# Mutating a minibinder against a ribonuclease P protein

The target was the ribonuclease P protein component from Bacteroidota: MVTTPRYFYRKVNKLKSRKLIEQVFQKGKSFMAFPLKIHWHAGDAKEPVLQAGIAVPTRHFKKAVDRNKIKRKMREAWRLHKNQLQEQTVAHNKTLYVFIVYVGNEIPDYSTLAEKTIISISKLKKYIGDPA

The starting design was a minibinder of 78 residues: DFNEIYFQRVKKTLKEIVEMGKESDSDDEIMALLSEMVTVLSEAESSGMLSEEQIKELYDLLEEFLKEVLGFEDLNDQ

Computed backbone of the complex, before any changes:
Amino acid sequence: MVTTPRYFYRKVNKLKSRKLIEQVFQKGKSFMAFPLKIHWHAGDAKEPVLQAGIAVPTRHFKKAVDRNKIKRKMREAWRLHKNQLQEQTVAHNKTLYVFIVYVGNEIPDYSTLAEKTIISISKLKKYIGDPA
Amino acid sequence: DFNEIYFQRVKKTLKEIVEMGKESDSDDEIMALLSEMVTVLSEAESSGMLSEEQIKELYDLLEEFLKEVLGFEDLNDQ
Repeated sequence: MVTTPRYFYRKVNKLKSRKLIEQVFQKGKSFMAFPLKIHWHAGDAKEPVLQAGIAVPTRHFKKAVDRNKIKRKMREAWRLHKNQLQEQTVAHNKTLYVFIVYVGNEIPDYSTLAEKTIISISKLKKYIGDPA
Repeated sequence: DFNEIYFQRVKKTLKEIVEMGKESDSDDEIMALLSEMVTVLSEAESSGMLSEEQIKELYDLLEEFLKEVLGFEDLNDQ
């Protein structure tokens, strides 16, 4: 039996990350919702998907523990609010690629990140729900 | 052979971009470097001069940039 589900799963995940970065940085646009910078691209799709990634540049935070604190807050804010964006992608037959970069110099309050994540999602919903 | 020379030139370019990203003190520069890496990779892949193994090796440099310069994390439950 040829079963390499672990290897195949890792290959698929690397291809998704590669695709996200390629779509965003070859075709995408960006906007600022400080301290978040949002890079994104939307394309038409028969099977819509929402793909996202986050970044906390190492130049701002040398300690891994600090970067992980920020990433945890960004993950949680995204997790709690992404479903309305996912619903929008399905309703409009879009695949949406989102790359969220933390560009602040200080570890942020969760409430600030949540607020800016909600604002960013609202803008993305407009971009994929309203004709350009 | 020509394919190996081309591969080594692309690899050197990507390695230099990675080092520039590690040394940069500008978010705008780091994002421009990432964009340049994507362009270089796209051109190399479409050249038809590289094996799948060589292409994978070049994309490992993109992964290095994403993880070490940007602290990238994929939210891949989508």

The site combined target helices, rich in arginine and lysine, with neighboring strands. The binder's second and third helices lay around the target's Ile21 and Phe25, while its C-terminal tail ran along the target strand from Ala52 to Ile54. All structures here were computed, and every statement about binding is a prediction from a modeled interface, not a measurement.

## Glu68→Met

Glu68→Met, in the binder's third helix, left the predicted chance of binding about the same. Both residues hydrogen-bonded to the target's Thr58 through their backbone, which probably explains why the side chain mattered little. The starting design remained the best design so far.

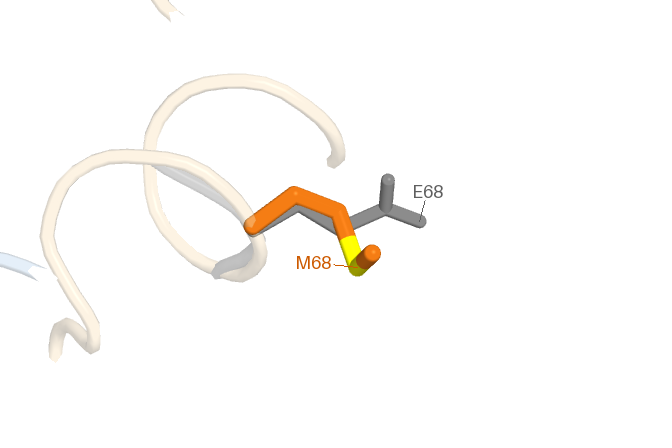
Glu68→Met, with the old side chain gray and the new one orange; target residues, blue in these close-ups, are too distant to be drawn here. Here and below, any dashes link polar atoms that lie close in one sampled model; a bond that most other predictions lack is treated as absent in the text.

## Glu73→Leu

The model rated Glu73→Leu, in the tail, about as likely to bind as the starting design. Leucine gave up the salt bridge to the target's Arg75 and leaned against Lys71, but kept the backbone pairing and side-chain contact with Ile54. The salt bridge thus appeared replaceable. The mutation was not kept.

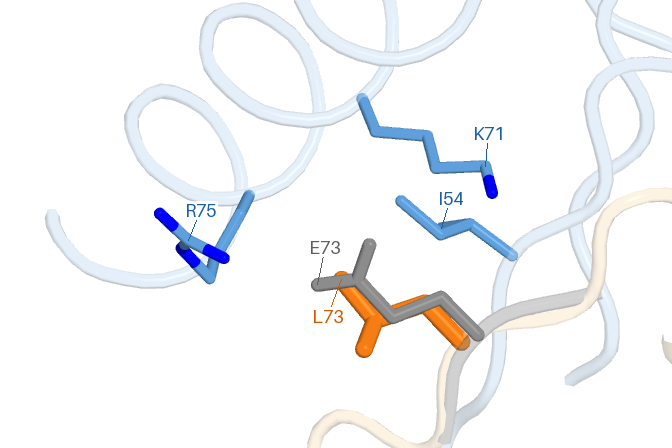
Glu73→Leu with the target's Ile54, Lys71 and Arg75.

## Leu70→Phe

With Leu70→Phe, at the end of the third helix, binding became less likely by the model. The backbone hydrogen bond to the target's Val56 survived and the ring reached Ala55, but the binder's Met31 lost touch with the target's Phe99. The ring may have fitted this spot poorly, and leucine stayed.

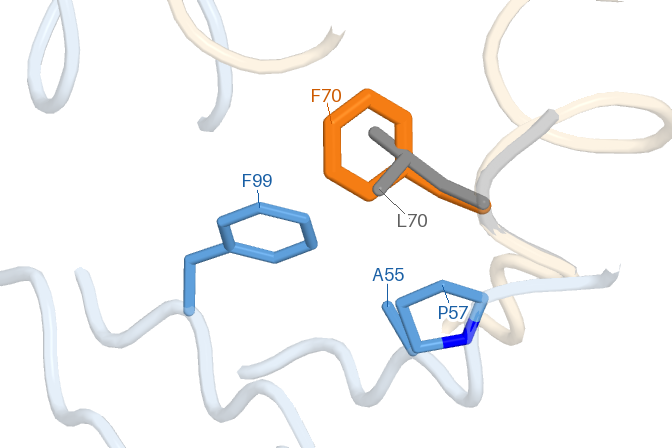
Leu70→Phe beside the target's Ala55, Pro57 and Phe99.

## Leu66→Lys

Leu66→Lys, also in the third helix, made the design far less likely to bind in the model and was rejected. Like leucine, lysine lay against the target's Ile21, and it added a hydrogen bond to Ser17. Elsewhere contacts shifted, with losses between binder Met31 and target Phe99 and between binder Ser42 and target Gln26. A positive charge on a hydrophobic patch of an already basic surface probably cost much more than the new bond returned.

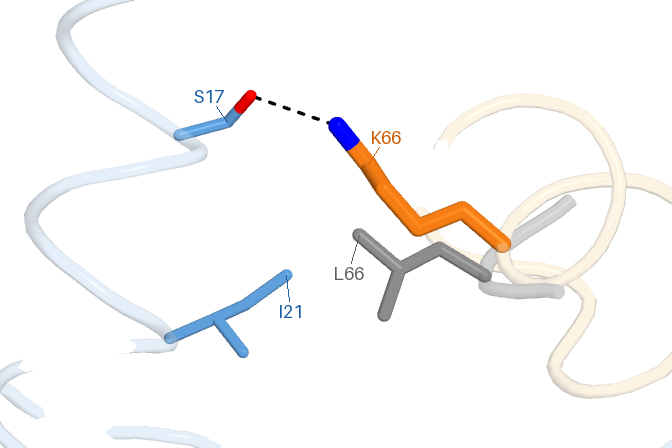
Leu66→Lys with the target's Ser17 and Ile21.

## Leu62→Phe

The model judged Leu62→Phe less likely to bind, so the starting design stood. This third-helix leucine had made no consistent contact with the target, whereas phenylalanine reached Arg18 and Ile21. However, the binder's Tyr59 switched its hydrogen bond from the target's Glu22 to Arg18, and the Ser42 and Met31 contacts lost in the previous variant disappeared again. The extra bulk may have unsettled how both helices sat.

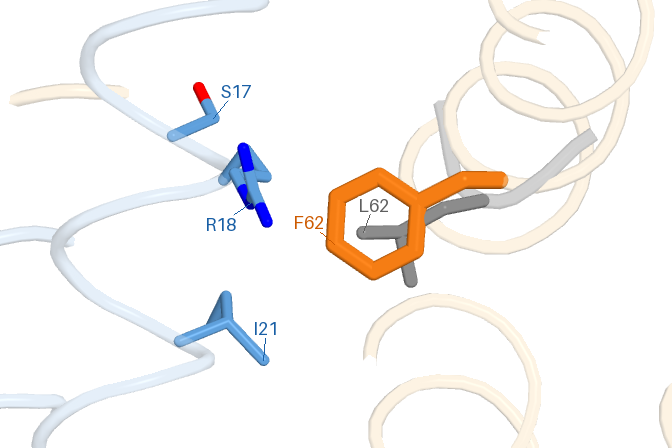
Leu62→Phe near the target's Ser17, Arg18 and Ile21.

## Leu34→Val

Shortening a second-helix side chain with Leu34→Val made no real difference to predicted binding. Valine still touched the target's Phe25 but no longer reached Ile21, which the binder's Phe72 now contacted, perhaps in compensation. The hydrogen bond from binder Ser42 to target Gln26 vanished here too, so its loss alone seems not to explain the earlier setbacks. Leucine was retained.

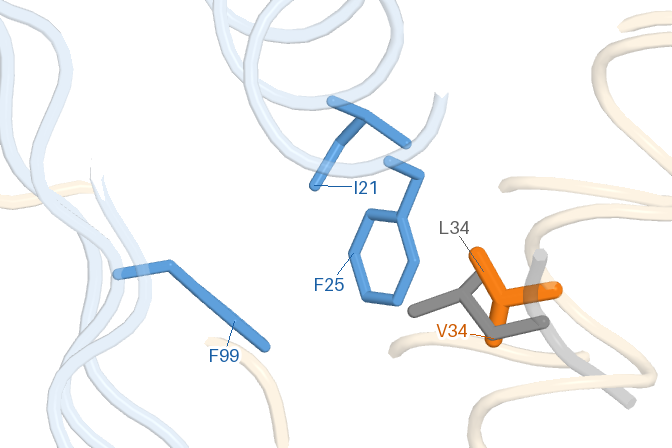
Leu34→Val with the target's Ile21, Phe25 and Phe99.

## Leu70→Ile

Leu70→Ile was less likely to bind, by the model, and was dropped. The backbone bond to the target's Val56 held and a few contacts appeared elsewhere, but the binder's Met31 again left the target's Phe99. The contacts do not clearly explain the result. Since both a larger residue and an isomer did worse, this position probably depends on leucine's particular shape.

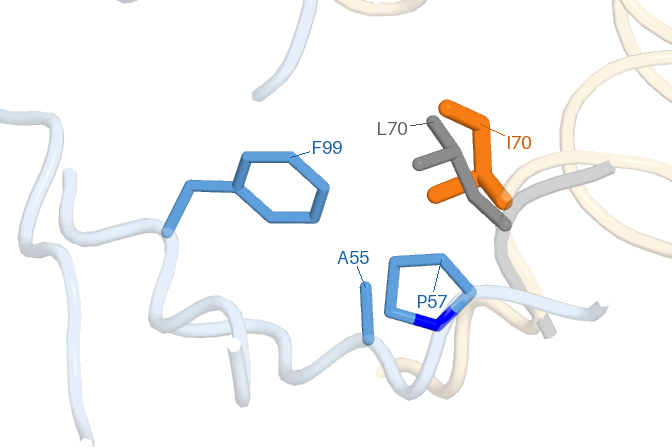
Leu70→Ile beside the target's Ala55, Pro57 and Phe99.

## Asp25→Glu

Predicted binding was essentially unchanged by Asp25→Glu, in the loop before the second helix. Either residue hydrogen-bonded to the target's Arg59 through its backbone, so a longer acid apparently had nothing to add. The starting design was still the best design so far.

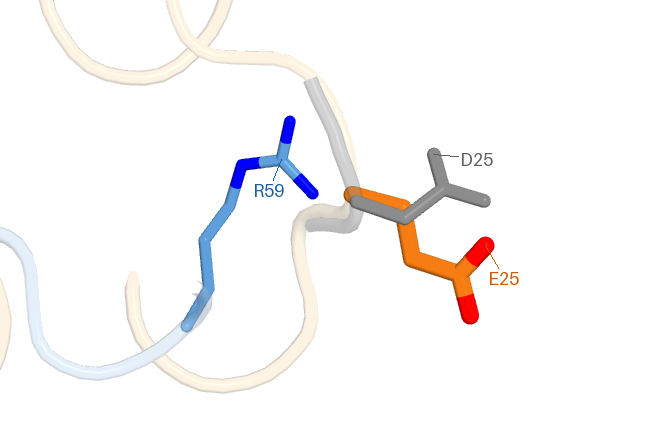
Asp25→Glu with the target's Arg59.

## Phe72→Glu

Phe72→Glu, in the tail, lowered the modeled likelihood of binding and was discarded. The ring had rested against the target's Leu20, Gly53 and Phe99, and glutamate kept only Phe99. A new salt bridge between binder Asp60 and target Lys14 did not make up the difference. Even on a basic target, a carboxylate was probably costly in so nonpolar a pocket.

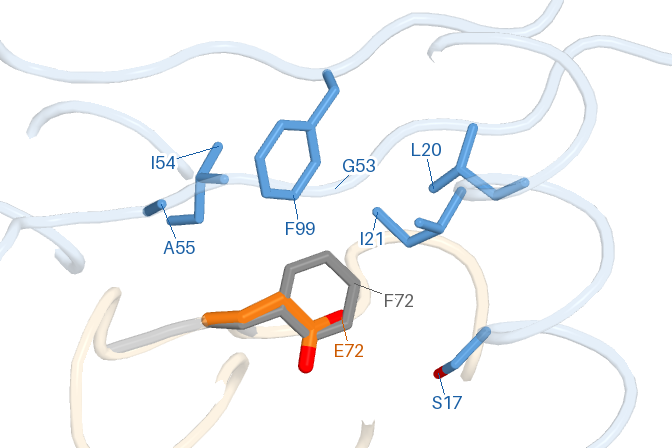
Phe72→Glu among the target's Ser17, Leu20, Ile21, Gly53, Ile54, Ala55 and Phe99.

## Met31→Leu

With Met31→Leu, in the second helix, binding became more likely by the model. Leucine kept methionine's contacts with the target's Phe25 and His39 and exchanged Phe99 for Val101. The binder's Asp27 also reached the target's Val103, and its Leu70 reached Ala55. A branched, less flexible side chain may have seated the helix better against the strands, and contact with Phe99 was evidently not required at this position. This variant became the best design so far.

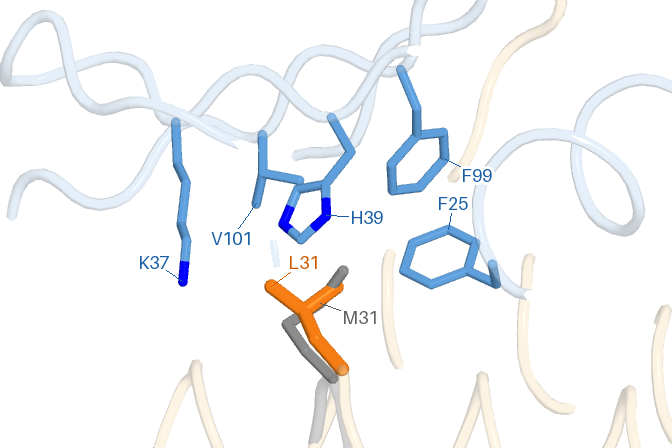
Met31→Leu with the target's Phe25, Lys37, His39, Phe99 and Val101.

## Gly71→Asp

Added to the Leu31 design at the start of the tail, Gly71→Asp made binding more likely in the model. Glycine had offered only a backbone hydrogen bond to the target's Lys71. Aspartate kept it and formed salt bridges with that lysine and with Arg67. Its neighbors gained too: binder Leu70 met target Pro57, Phe72 met Ile21, and Glu73 paired with the target's Lys71. The acid probably complemented this basic cluster and may also have steadied the tail. The best design so far now carried Leu31 and Asp71.

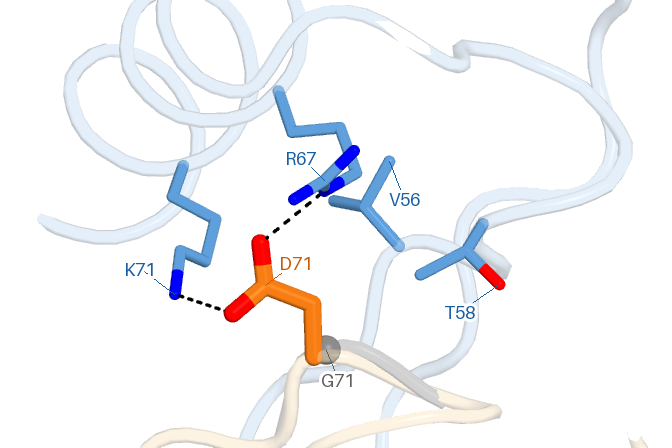
Gly71→Asp with the target's Val56, Thr58, Arg67 and Lys71.

## Asp77→Ala

Asp77→Ala, near the tip of the tail, was about as likely to bind as the best design so far, according to the model. Aspartate had no lasting partner and alanine only grazed the target's Tyr9, suggesting a position outside the main interface. It was not carried forward.

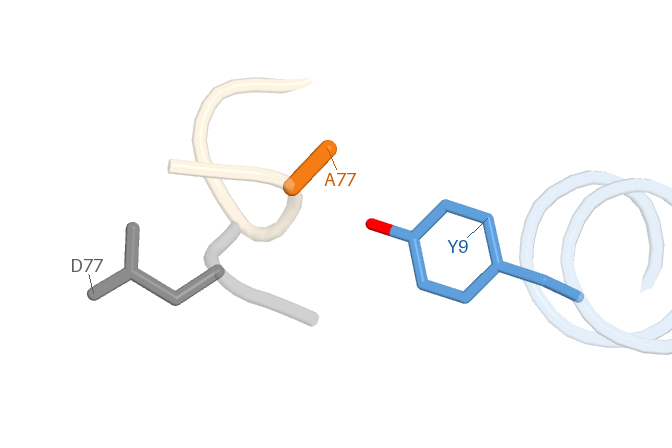
Asp77→Ala near the target's Tyr9.

## Asp74→Arg

Reversing a charge in the tail with Asp74→Arg left the prediction much as it was. Aspartate had hydrogen-bonded to the backbone and side chain of the target's Ser17. Arginine instead bonded to Asn13 and Gln51 and lay along Lys16 and Ser17, bringing its charge close to the lysine's. The gains and the repulsion may have canceled, and aspartate stayed.

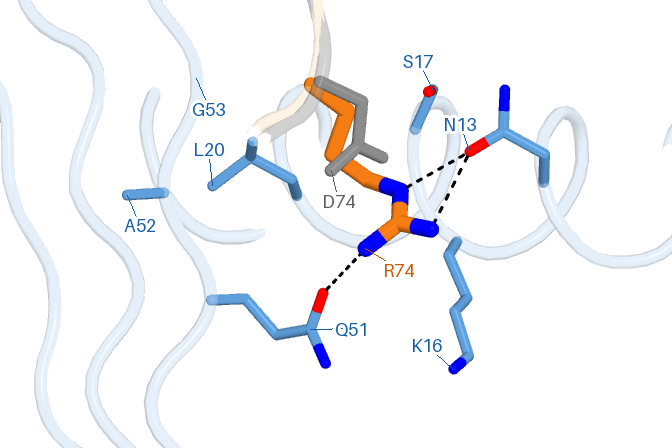
Asp74→Arg among the target's Asn13, Lys16, Ser17, Leu20, Gln51, Ala52 and Gly53.

## Phe72→His

The model found Phe72→His neither more nor less likely to bind, and it was not adopted. Phenylalanine by now touched the target's Ser17, Leu20, Ile21, Gly53 and Phe99, of which histidine kept only Phe99. The salt bridge from binder Glu45 to target Arg18 also went. Glutamate had been left with the same contact and fared worse, so its charge may have been the problem, whereas a largely neutral ring was tolerated. The two were tested in different backgrounds, however.

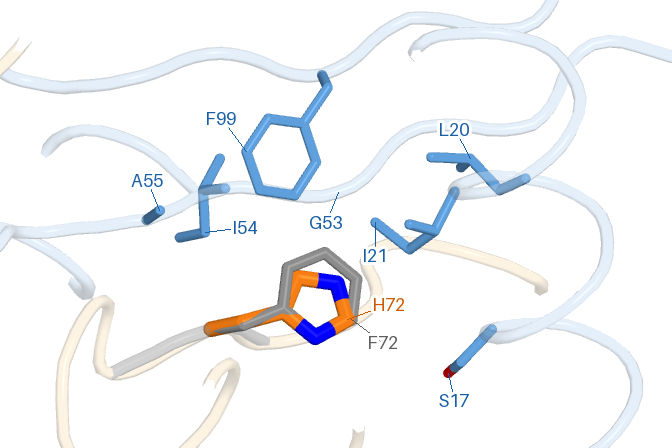
Phe72→His among the target's Ser17, Leu20, Ile21, Gly53, Ile54, Ala55 and Phe99.

## Ser26→Asp

Ser26→Asp, in the loop before the second helix, had no appreciable effect on predicted binding. Both residues merely brushed the target's Arg59, and the added acid formed no salt bridge with it. Serine was retained.

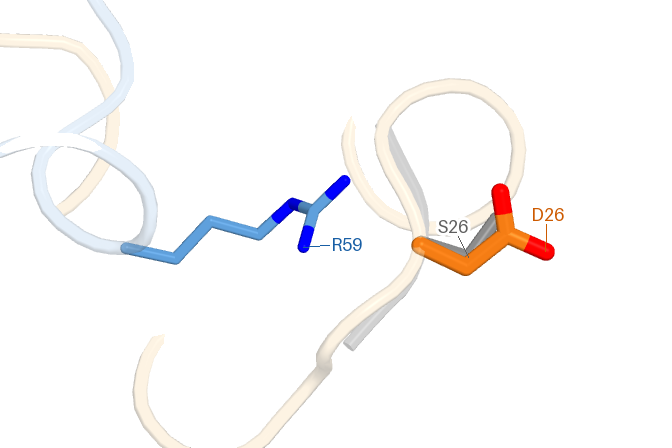
Ser26→Asp near the target's Arg59.

## Gln78→Glu

At the binder's C-terminus, Gln78→Glu left the modeled likelihood of binding about level and was not kept. Glutamine had no regular contact, while glutamate formed a salt bridge with the target's Lys82. An ion pair at a presumably mobile, exposed chain end may be worth little.

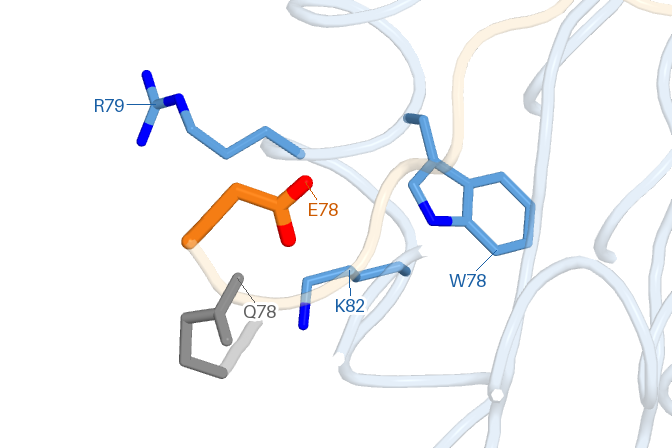
Gln78→Glu, with the old binder laid onto the new pose, beside the target's Trp78, Arg79 and Lys82.

## The final design

The best design overall was Met31→Leu/Gly71→Asp. By the model, it was far more likely to bind than the starting design, and its interface was predicted with confidence.

Its sequence was: DFNEIYFQRVKKTLKEIVEMGKESDSDDEILALLSEMVTVLSEAESSGMLSEEQIKELYDLLEEFLKEVLDFEDLNDQ

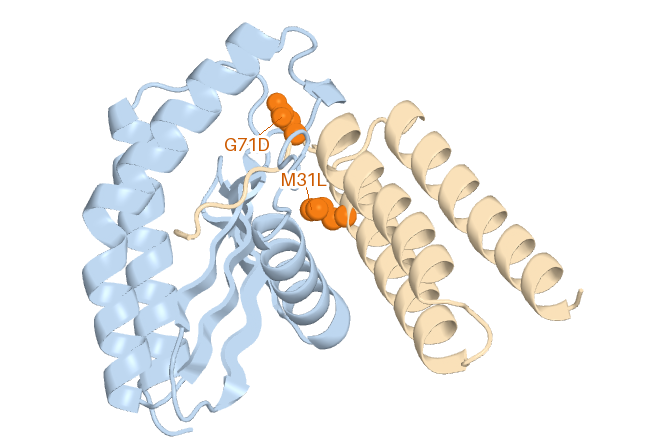
The final complex, with the target pale blue, the binder pale orange and the side chains that differ from the start as orange spheres.

## What this target wants from a binder

The predictions favored hydrophobic side chains of the right shape over the target's Ile21, Phe25 and neighboring strands. On the binder, that meant leucine at 31, 66 and 70, leucine or valine at 34, and an uncharged ring at 72. They also favored aspartate at binder position 71, facing the target's Arg67 and Lys71.

Backbone hydrogen bonds held binder Val69, Leu70, Glu73 and Leu75 to target Thr58, Val56, Ile54 and Ala52, respectively. Binder Leu75 also nestled against the target's Trp78, and binder Asp27 paired with its Arg59, though neither was mutated.

The predictions argued most strongly against lysine at binder position 66, and also against glutamate at 72, phenylalanine at 62 or 70, and isoleucine at 70. The changes tried at 25, 26, 68, 73, 74, 77 and 78 made little difference. Although the site was basic, adding an acid improved predicted binding only where it met positive side chains within the main interface.